# Substitutions in a minibinder directed at an OmpA-like domain-containing protein

The target is an OmpA-like domain-containing protein from an Acidobacteriota bacterium, and the sequence used here may represent a single domain. Its binding site combines a helical surface, carrying both nonpolar and charged side chains, with a loop at the C-terminal end of the chain.

Target sequence: MENIKLTIATLCIILIWAGHSFAQNPPKFDEFGDVNCEDEMARLDNLAVQLQTDPGTVGHIIVYGGRFGRRGEARARASRIKTYLVKTRGVDASRILTIDGGYRENLAVEIWMWPRSVGVPKASPTVELKDVRFKKGKIKKRDYYHCGEMY

Starting binder, 94 residues: GIESLKKLIEEYKQGGVSALQVIFAHDRVFMSIMRSPNIKNNPKKFEEAKELHKLYMEENKAYKEEAKSGDDPEIAKKYIEKFEKIIEKLEEII

All structures and outcomes described here are model predictions, not experimental results.

In the starting design, binder helix 2 runs from target V49, past D45, R89, A42 and M41, to the target loop spanning C147 to Y151. Binder helix 4 also meets the end of that loop. Each round modifies the running best, initially the starting design, and is judged against it.

## Round 1: H26→L

Binder H26 lies in helix 2 and makes no steady contact with the target. The predicted verdict on H26→L is an impaired binder, and the starting design is retained.

The leucine makes no steady contact either, but binder R28 now lies close to target R89. Repulsion between these positive charges may contribute, although the contacts do not show how the substitution brings them together.

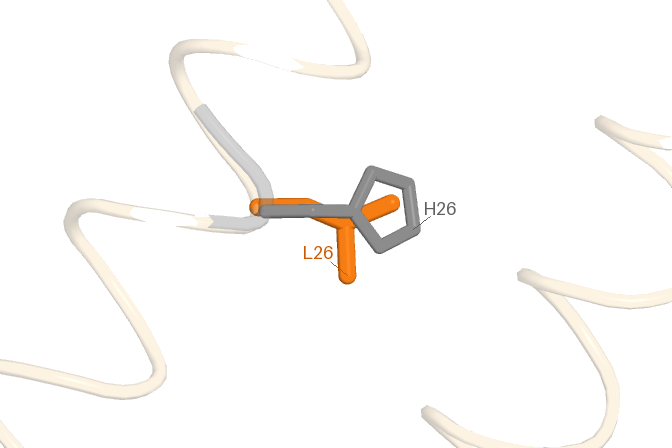
H26→L, with the old side chain gray and the new one orange; target residues, blue in close-ups, are too distant to appear here. The close-ups each come from a single predicted structure, whose polar contacts are dashed; the text goes by what most predictions agree on, which may be fewer bonds.

## Round 2: R28→V and K50→F

Binder R28, in helix 2, lies against target M41 and A42 and forms a salt bridge with D45. Binder K50, in helix 4, rests on target Y151. Applied together, R28→V and K50→F are predicted to be highly detrimental to binding, and neither is kept.

The variant cannot be placed reliably on the target. A short, uncharged valine cannot replace the salt bridge, which is a plausible cause, but this round does not separate the two substitutions.

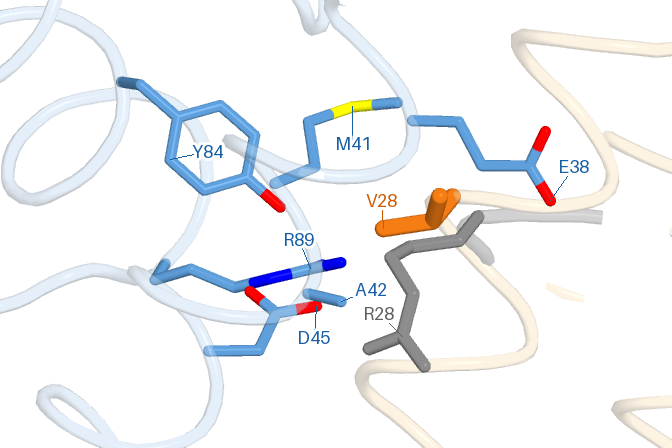
R28→V, overlaid on the earlier design's pose, with target E38, M41, A42, D45, Y84 and R89.

## Round 3: F24→Y and F30→M

In helix 2, binder F24 contacts target D45, V49 and R89 and has a backbone hydrogen bond to R89, while binder F30 has no steady target partner. With F24→Y and F30→M, predicted binding holds at about the same level, and the running best is unchanged.

Y24 keeps the same packing partners, adds target A48 and hydrogen-bonds to Q52. M30 grazes target M150, and binder R35 loses its packing against target C147. Either aromatic ring appears to suit position 24. The new hydrogen bond may only repay the cost of taking the hydroxyl out of water.

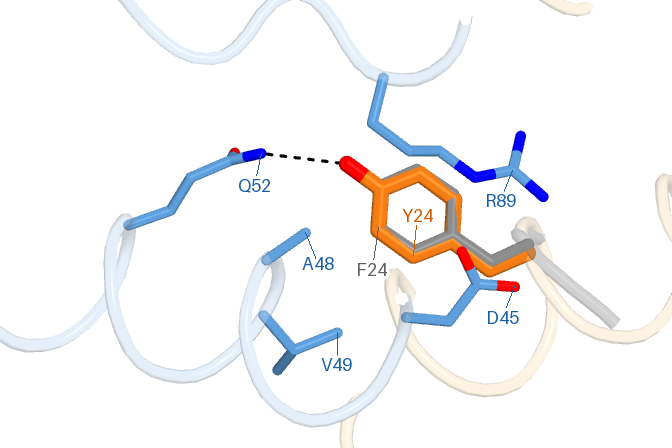
F24→Y with target D45, A48, V49, Q52 and R89.

## Round 4: M34→W and H53→E

Binder M34, in helix 2, touches target M150 and Y151, and binder H53, in helix 4, touches M150. The predicted change in binding for M34→W with H53→E is negligible, so the pair is not carried forward.

W34 contacts only Y151, while E53 meets both target residues and hydrogen-bonds to the Y151 backbone. Binder M31 and M57 gain contacts with target E149 and M150, respectively. However, binder R35 loses its packing against target C147 and its hydrogen bond to the E149 backbone. Gains and losses along the loop seem to cancel.

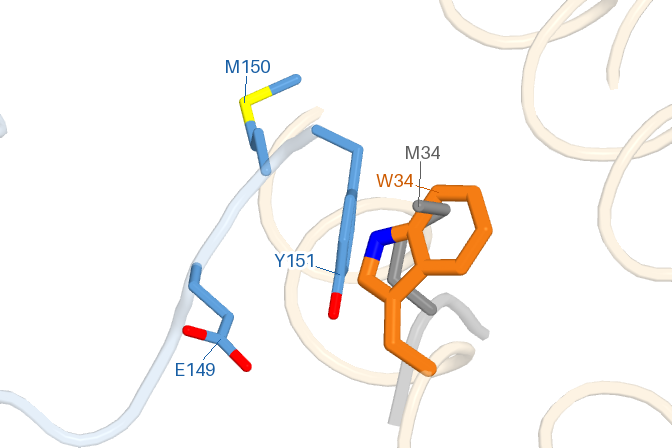
M34→W with target E149, M150 and Y151.

## Round 5: L20→F

Binder L20, early in helix 2, sits against target V49. Computed against the running best, L20→F is strongly negative for binding and is discarded.

The phenylalanine only brushes target V49 and Q52. Its larger, rigid ring probably fits poorly where leucine sits, so the added nonpolar surface does not yield closer packing.

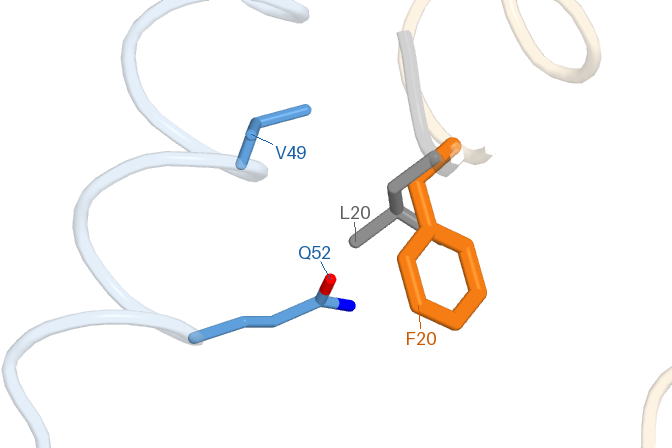
L20→F with target V49 and Q52.

## Round 6: L20→I and F24→K

Binder L20 and F24 both contact target V49, and F24 also covers target D45 and R89. If the binder acquires L20→I and F24→K, the complex is expected to be far less stable. The running best stands.

No reliable binding arrangement emerges. Lysine removes an aromatic surface and brings a positive charge near target R89, while isoleucine alters the branching beside V49. Either could contribute on this evidence.

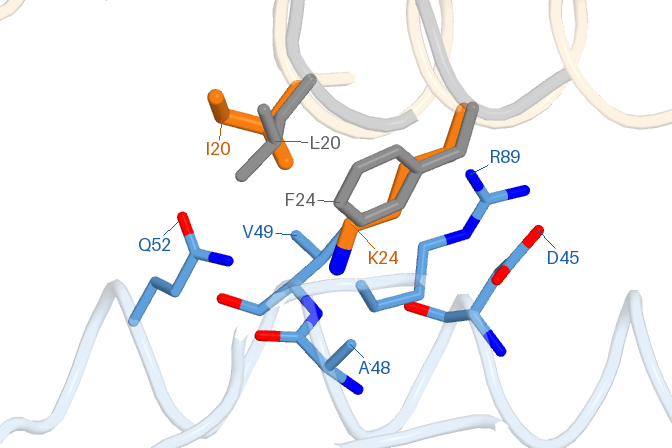
L20→I and F24→K, overlaid on the earlier design's pose, with target D45, A48, V49, Q52 and R89.

## Round 7: F24→K

Here F24→K is made alone, replacing the ring that lies across target D45, V49 and R89. The modelled verdict is a severely impaired binder, and the substitution is dropped.

Again the binder has no dependable placement, so this substitution is enough for a large loss without L20→I. Since tyrosine is tolerated, the site probably needs a broad ring. Lysine seems unable to stand in, even with the acidic D45 nearby.

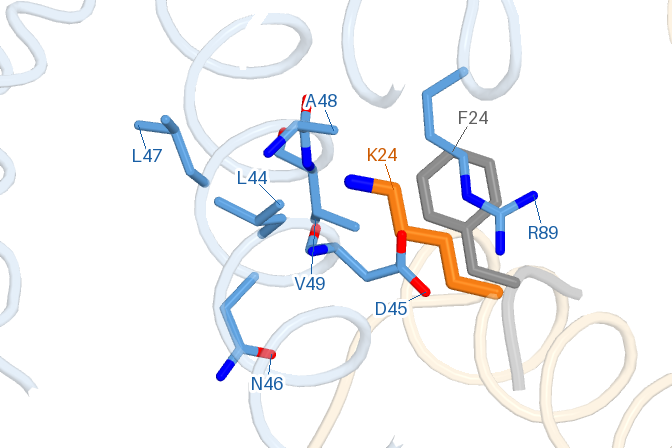
F24→K, overlaid on the earlier design's pose, with target residues including D45, A48, V49 and R89.

## Round 8: S18→K and D71→N

Both positions lie in binder loops: S18 lightly touches target V49, and D71 has no steady target contact. Applied to this binder, S18→K and D71→N are predicted to benefit binding. The variant becomes the running best.

Neither new side chain engages the target steadily. Binder R35 gains packing against target M150 but loses its hydrogen bond to the E149 backbone, and binder F24 loses its backbone hydrogen bond to target R89. These shifts do not readily explain the gain. Both substitutions make the binder more positive, but neither can be credited individually.

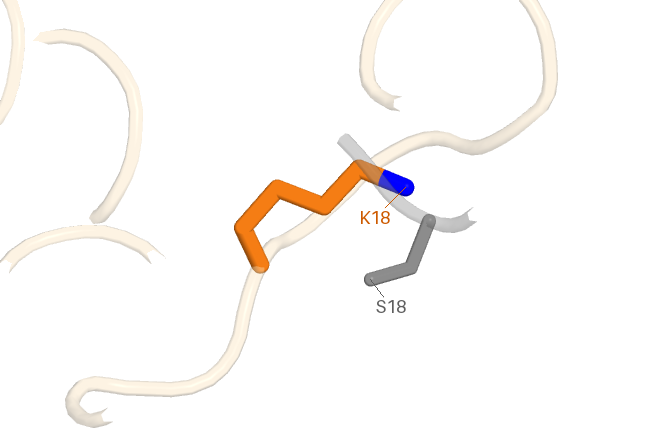
S18→K, with the old binder overlaid on the new pose and no target residue near enough to draw.

## Round 9: Q21→N and S32→A

In helix 2 of the running best, Q21 contacts target V49 and hydrogen-bonds to N46, while S32 has no steady target partner. Modelled binding with Q21→N and S32→A stays about level, and neither is adopted.

The shorter N21 keeps the V49 contact without the hydrogen bond, which suggests that this bond is dispensable. Binder R35 regains its bond to the target E149 backbone and gives up its packing against M150.

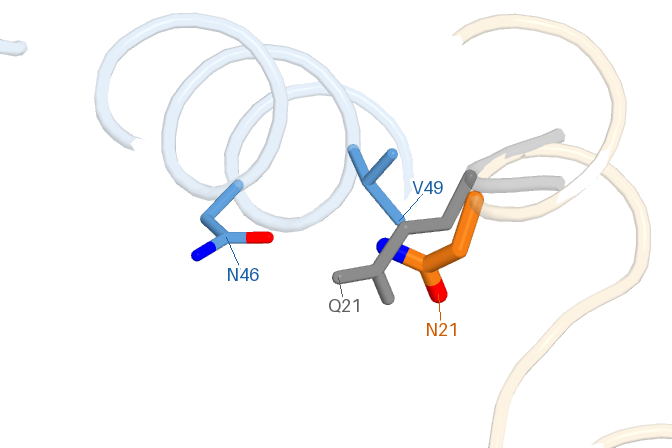
Q21→N with target N46 and V49.

## Round 10: R28→F

The single substitution R28→F replaces the binder arginine that lies along target M41 and A42 and pairs with D45. The computed change in binding is a large decrease, so arginine stays.

The variant has no trustworthy docked position. Phenylalanine offers bulk but no charge, so loss of the D45 salt bridge is a likely cause, perhaps compounded by the ring's shape. The valine variant in round 2 fits the same reading.

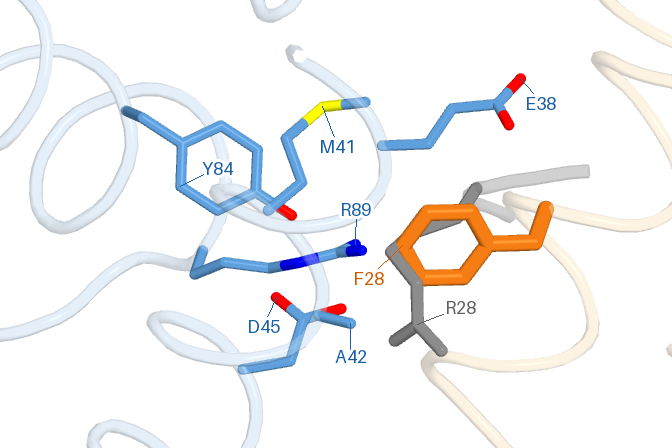
R28→F with target E38, M41, A42, D45, Y84 and R89.

## Round 11: D27→Q and M31→I

In helix 2, binder D27 lies against target R89 and forms a salt bridge with it, while binder M31 sits among target M41, G148 and M150. Relative to the running best, the computed outcome of D27→Q with M31→I is negative for binding. Both are set aside.

Q27 still contacts R89, with a hydrogen bond in place of the salt bridge, and I31 keeps methionine's partners. Binder H53 loses a hydrogen bond to target Y151. The missing charge pair may explain the decline, though a poorer fit of the branched isoleucine cannot be excluded.

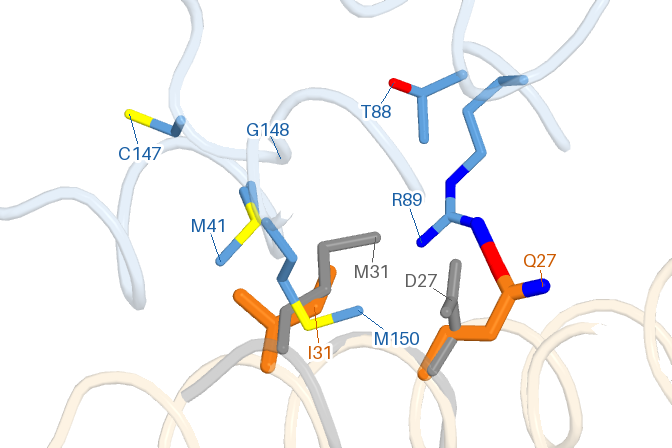
D27→Q and M31→I with target residues including M41, R89, G148 and M150.

## Round 12: R35→Q

Binder R35, late in helix 2, hydrogen-bonds to the backbone of target C147 and rests against M150. With R35→Q, the complex is predicted to be much less stable, and the running best is retained.

Q35 makes only glancing contact with target E149. Binder F24 recovers its backbone hydrogen bond to target R89, evidently without compensating. Arginine's reach and hydrogen-bond donors probably secure the target loop in a way that the shorter glutamine cannot.

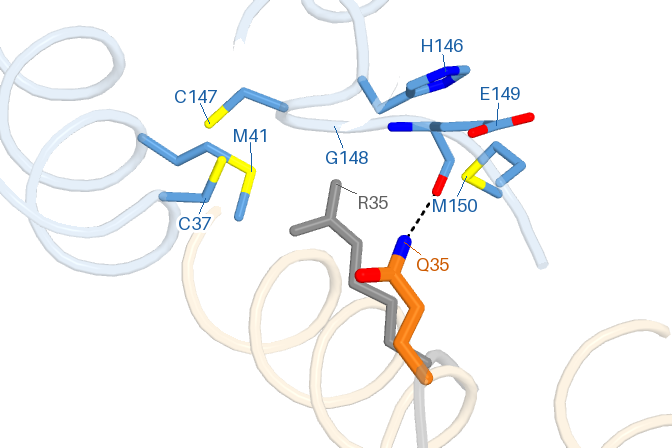
R35→Q with target C37, M41 and the stretch from H146 to M150.

## Round 13: F30→L and N60→F

Binder F30, in helix 2, now grazes target M150, and binder N60, in helix 4, has no steady target contact. The predicted verdict on F30→L with N60→F is an improved binder. Both enter the running best.

L30 has no steady target contact, whereas F60 lies against target R89. Binder K18 also gains packing against target V49, and binder F24 against target A48. Aromatic rings pair well with arginine side chains, so F60 plausibly contributes, but its effect is not isolated from that of L30.

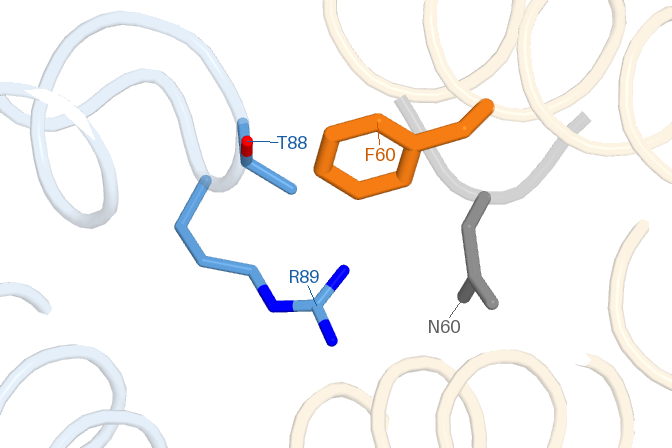
N60→F, with the old binder overlaid on the new pose, beside target T88 and R89.

## Round 14: R28→P and M34→Y

Binder R28 still contacts target M41, A42 and D45, and binder M34 touches target M150. Together, R28→P and M34→Y are predicted to be very detrimental to binding, and neither is carried forward.

No bound arrangement is predicted with confidence. Like valine and phenylalanine, proline removes the D45 salt bridge, and it may also distort helix 2. The contribution of Y34 is unresolved.

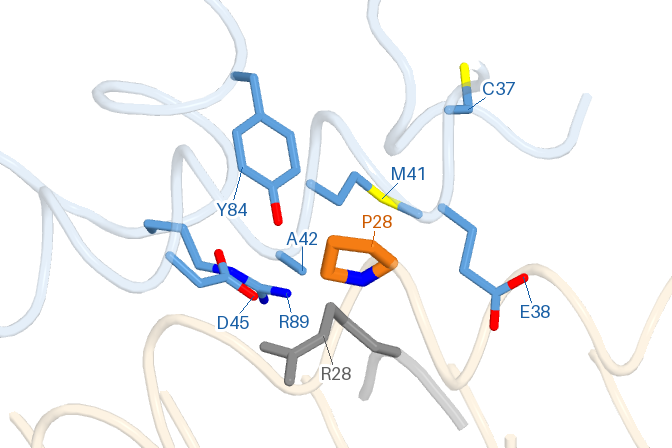
R28→P, overlaid on the earlier design's pose, with target residues including M41, A42, D45 and R89.

## Round 15: K64→Q

Binder K64, in helix 4, makes marginal contact with target R89 and G90. Predicted binding with K64→Q improves, and this variant becomes the running best.

Q64 touches the same residues just as lightly. Target Y151 gains a contact with binder K54 and loses one with binder F46. Removing a positive charge near R89 may relieve repulsion, which would help without any closer packing at position 64.

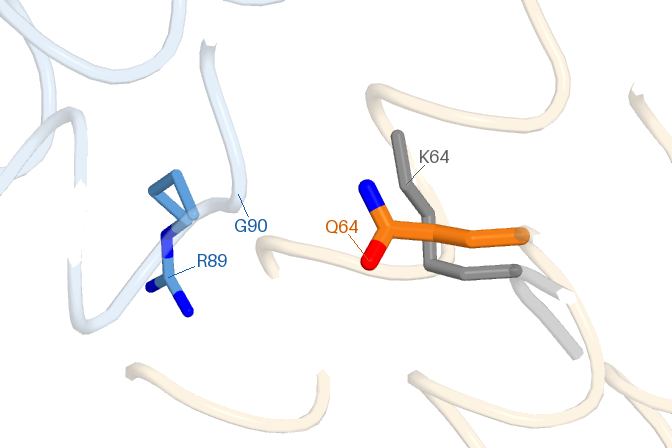
K64→Q with target R89 and G90.

## Round 16: K18→H

Binder loop residue K18 now rests against target V49 and T53. The computed change in binding for K18→H is essentially none, and lysine is kept.

H18 contacts V49 but not T53, and binder L20 loses its packing against V49. This edge of the interface appears to tolerate some rearrangement.

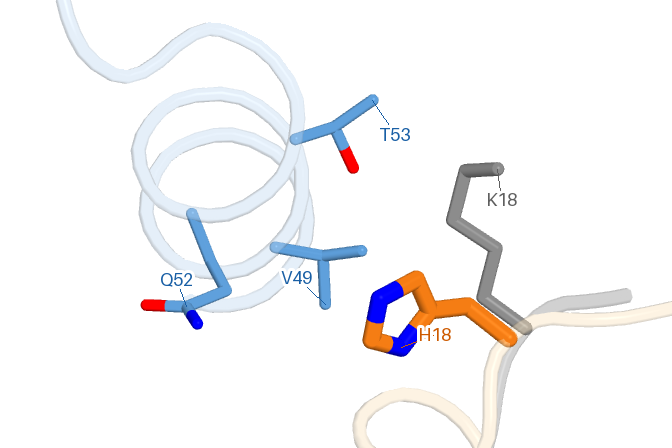
K18→H with target V49, Q52 and T53.

## The final design and what the target favors

The overall best is the round 15 design, carrying S18→K, F30→L, N60→F, K64→Q and D71→N. It is predicted to bind far better than the starting design, and its interface is modelled with confidence.

Final binder: GIESLKKLIEEYKQGGVKALQVIFAHDRVLMSIMRSPNIKNNPKKFEEAKELHKLYMEEFKAYQEEAKSGNDPEIAKKYIEKFEKIIEKLEEII

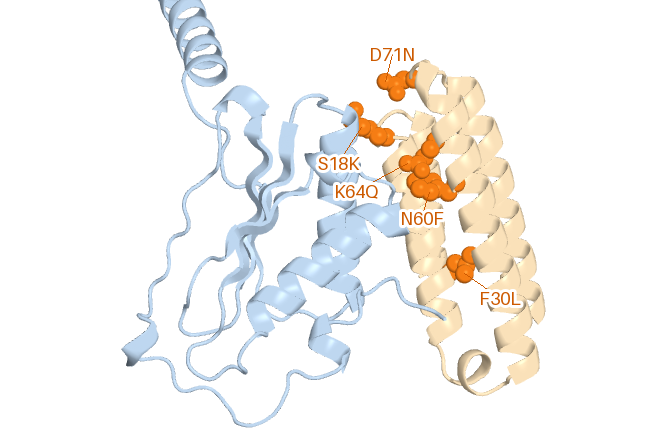
The final complex, with the target pale blue, the binder pale orange and side chains that differ from the start shown as orange spheres.

The predictions favor preserving the binding face of helix 2. Binder position 24 calls for an aromatic ring, phenylalanine or tyrosine, over target D45, A48, V49 and R89. Arginine is favored at 28, to pair with target D45, and at 35, to reach the backbone of target C147. Leucine suits position 20 beside target V49. Binder D27 and M31, tested only together, are best kept as an acidic partner for target R89 and a flexible nonpolar side chain between target M41 and M150.

Helix 4 supports this core by contacting target Y151 and flanking R89. There the predictions favor neutral glutamine over lysine at binder position 64, and phenylalanine at 60 when accompanied by leucine at 30. They disfavor lysine at 24, an uncharged replacement at 28, glutamine at 35 and a bulky ring at 20. Leucine at 26 is also disfavored, showing that a position without steady target contact is not necessarily free to vary.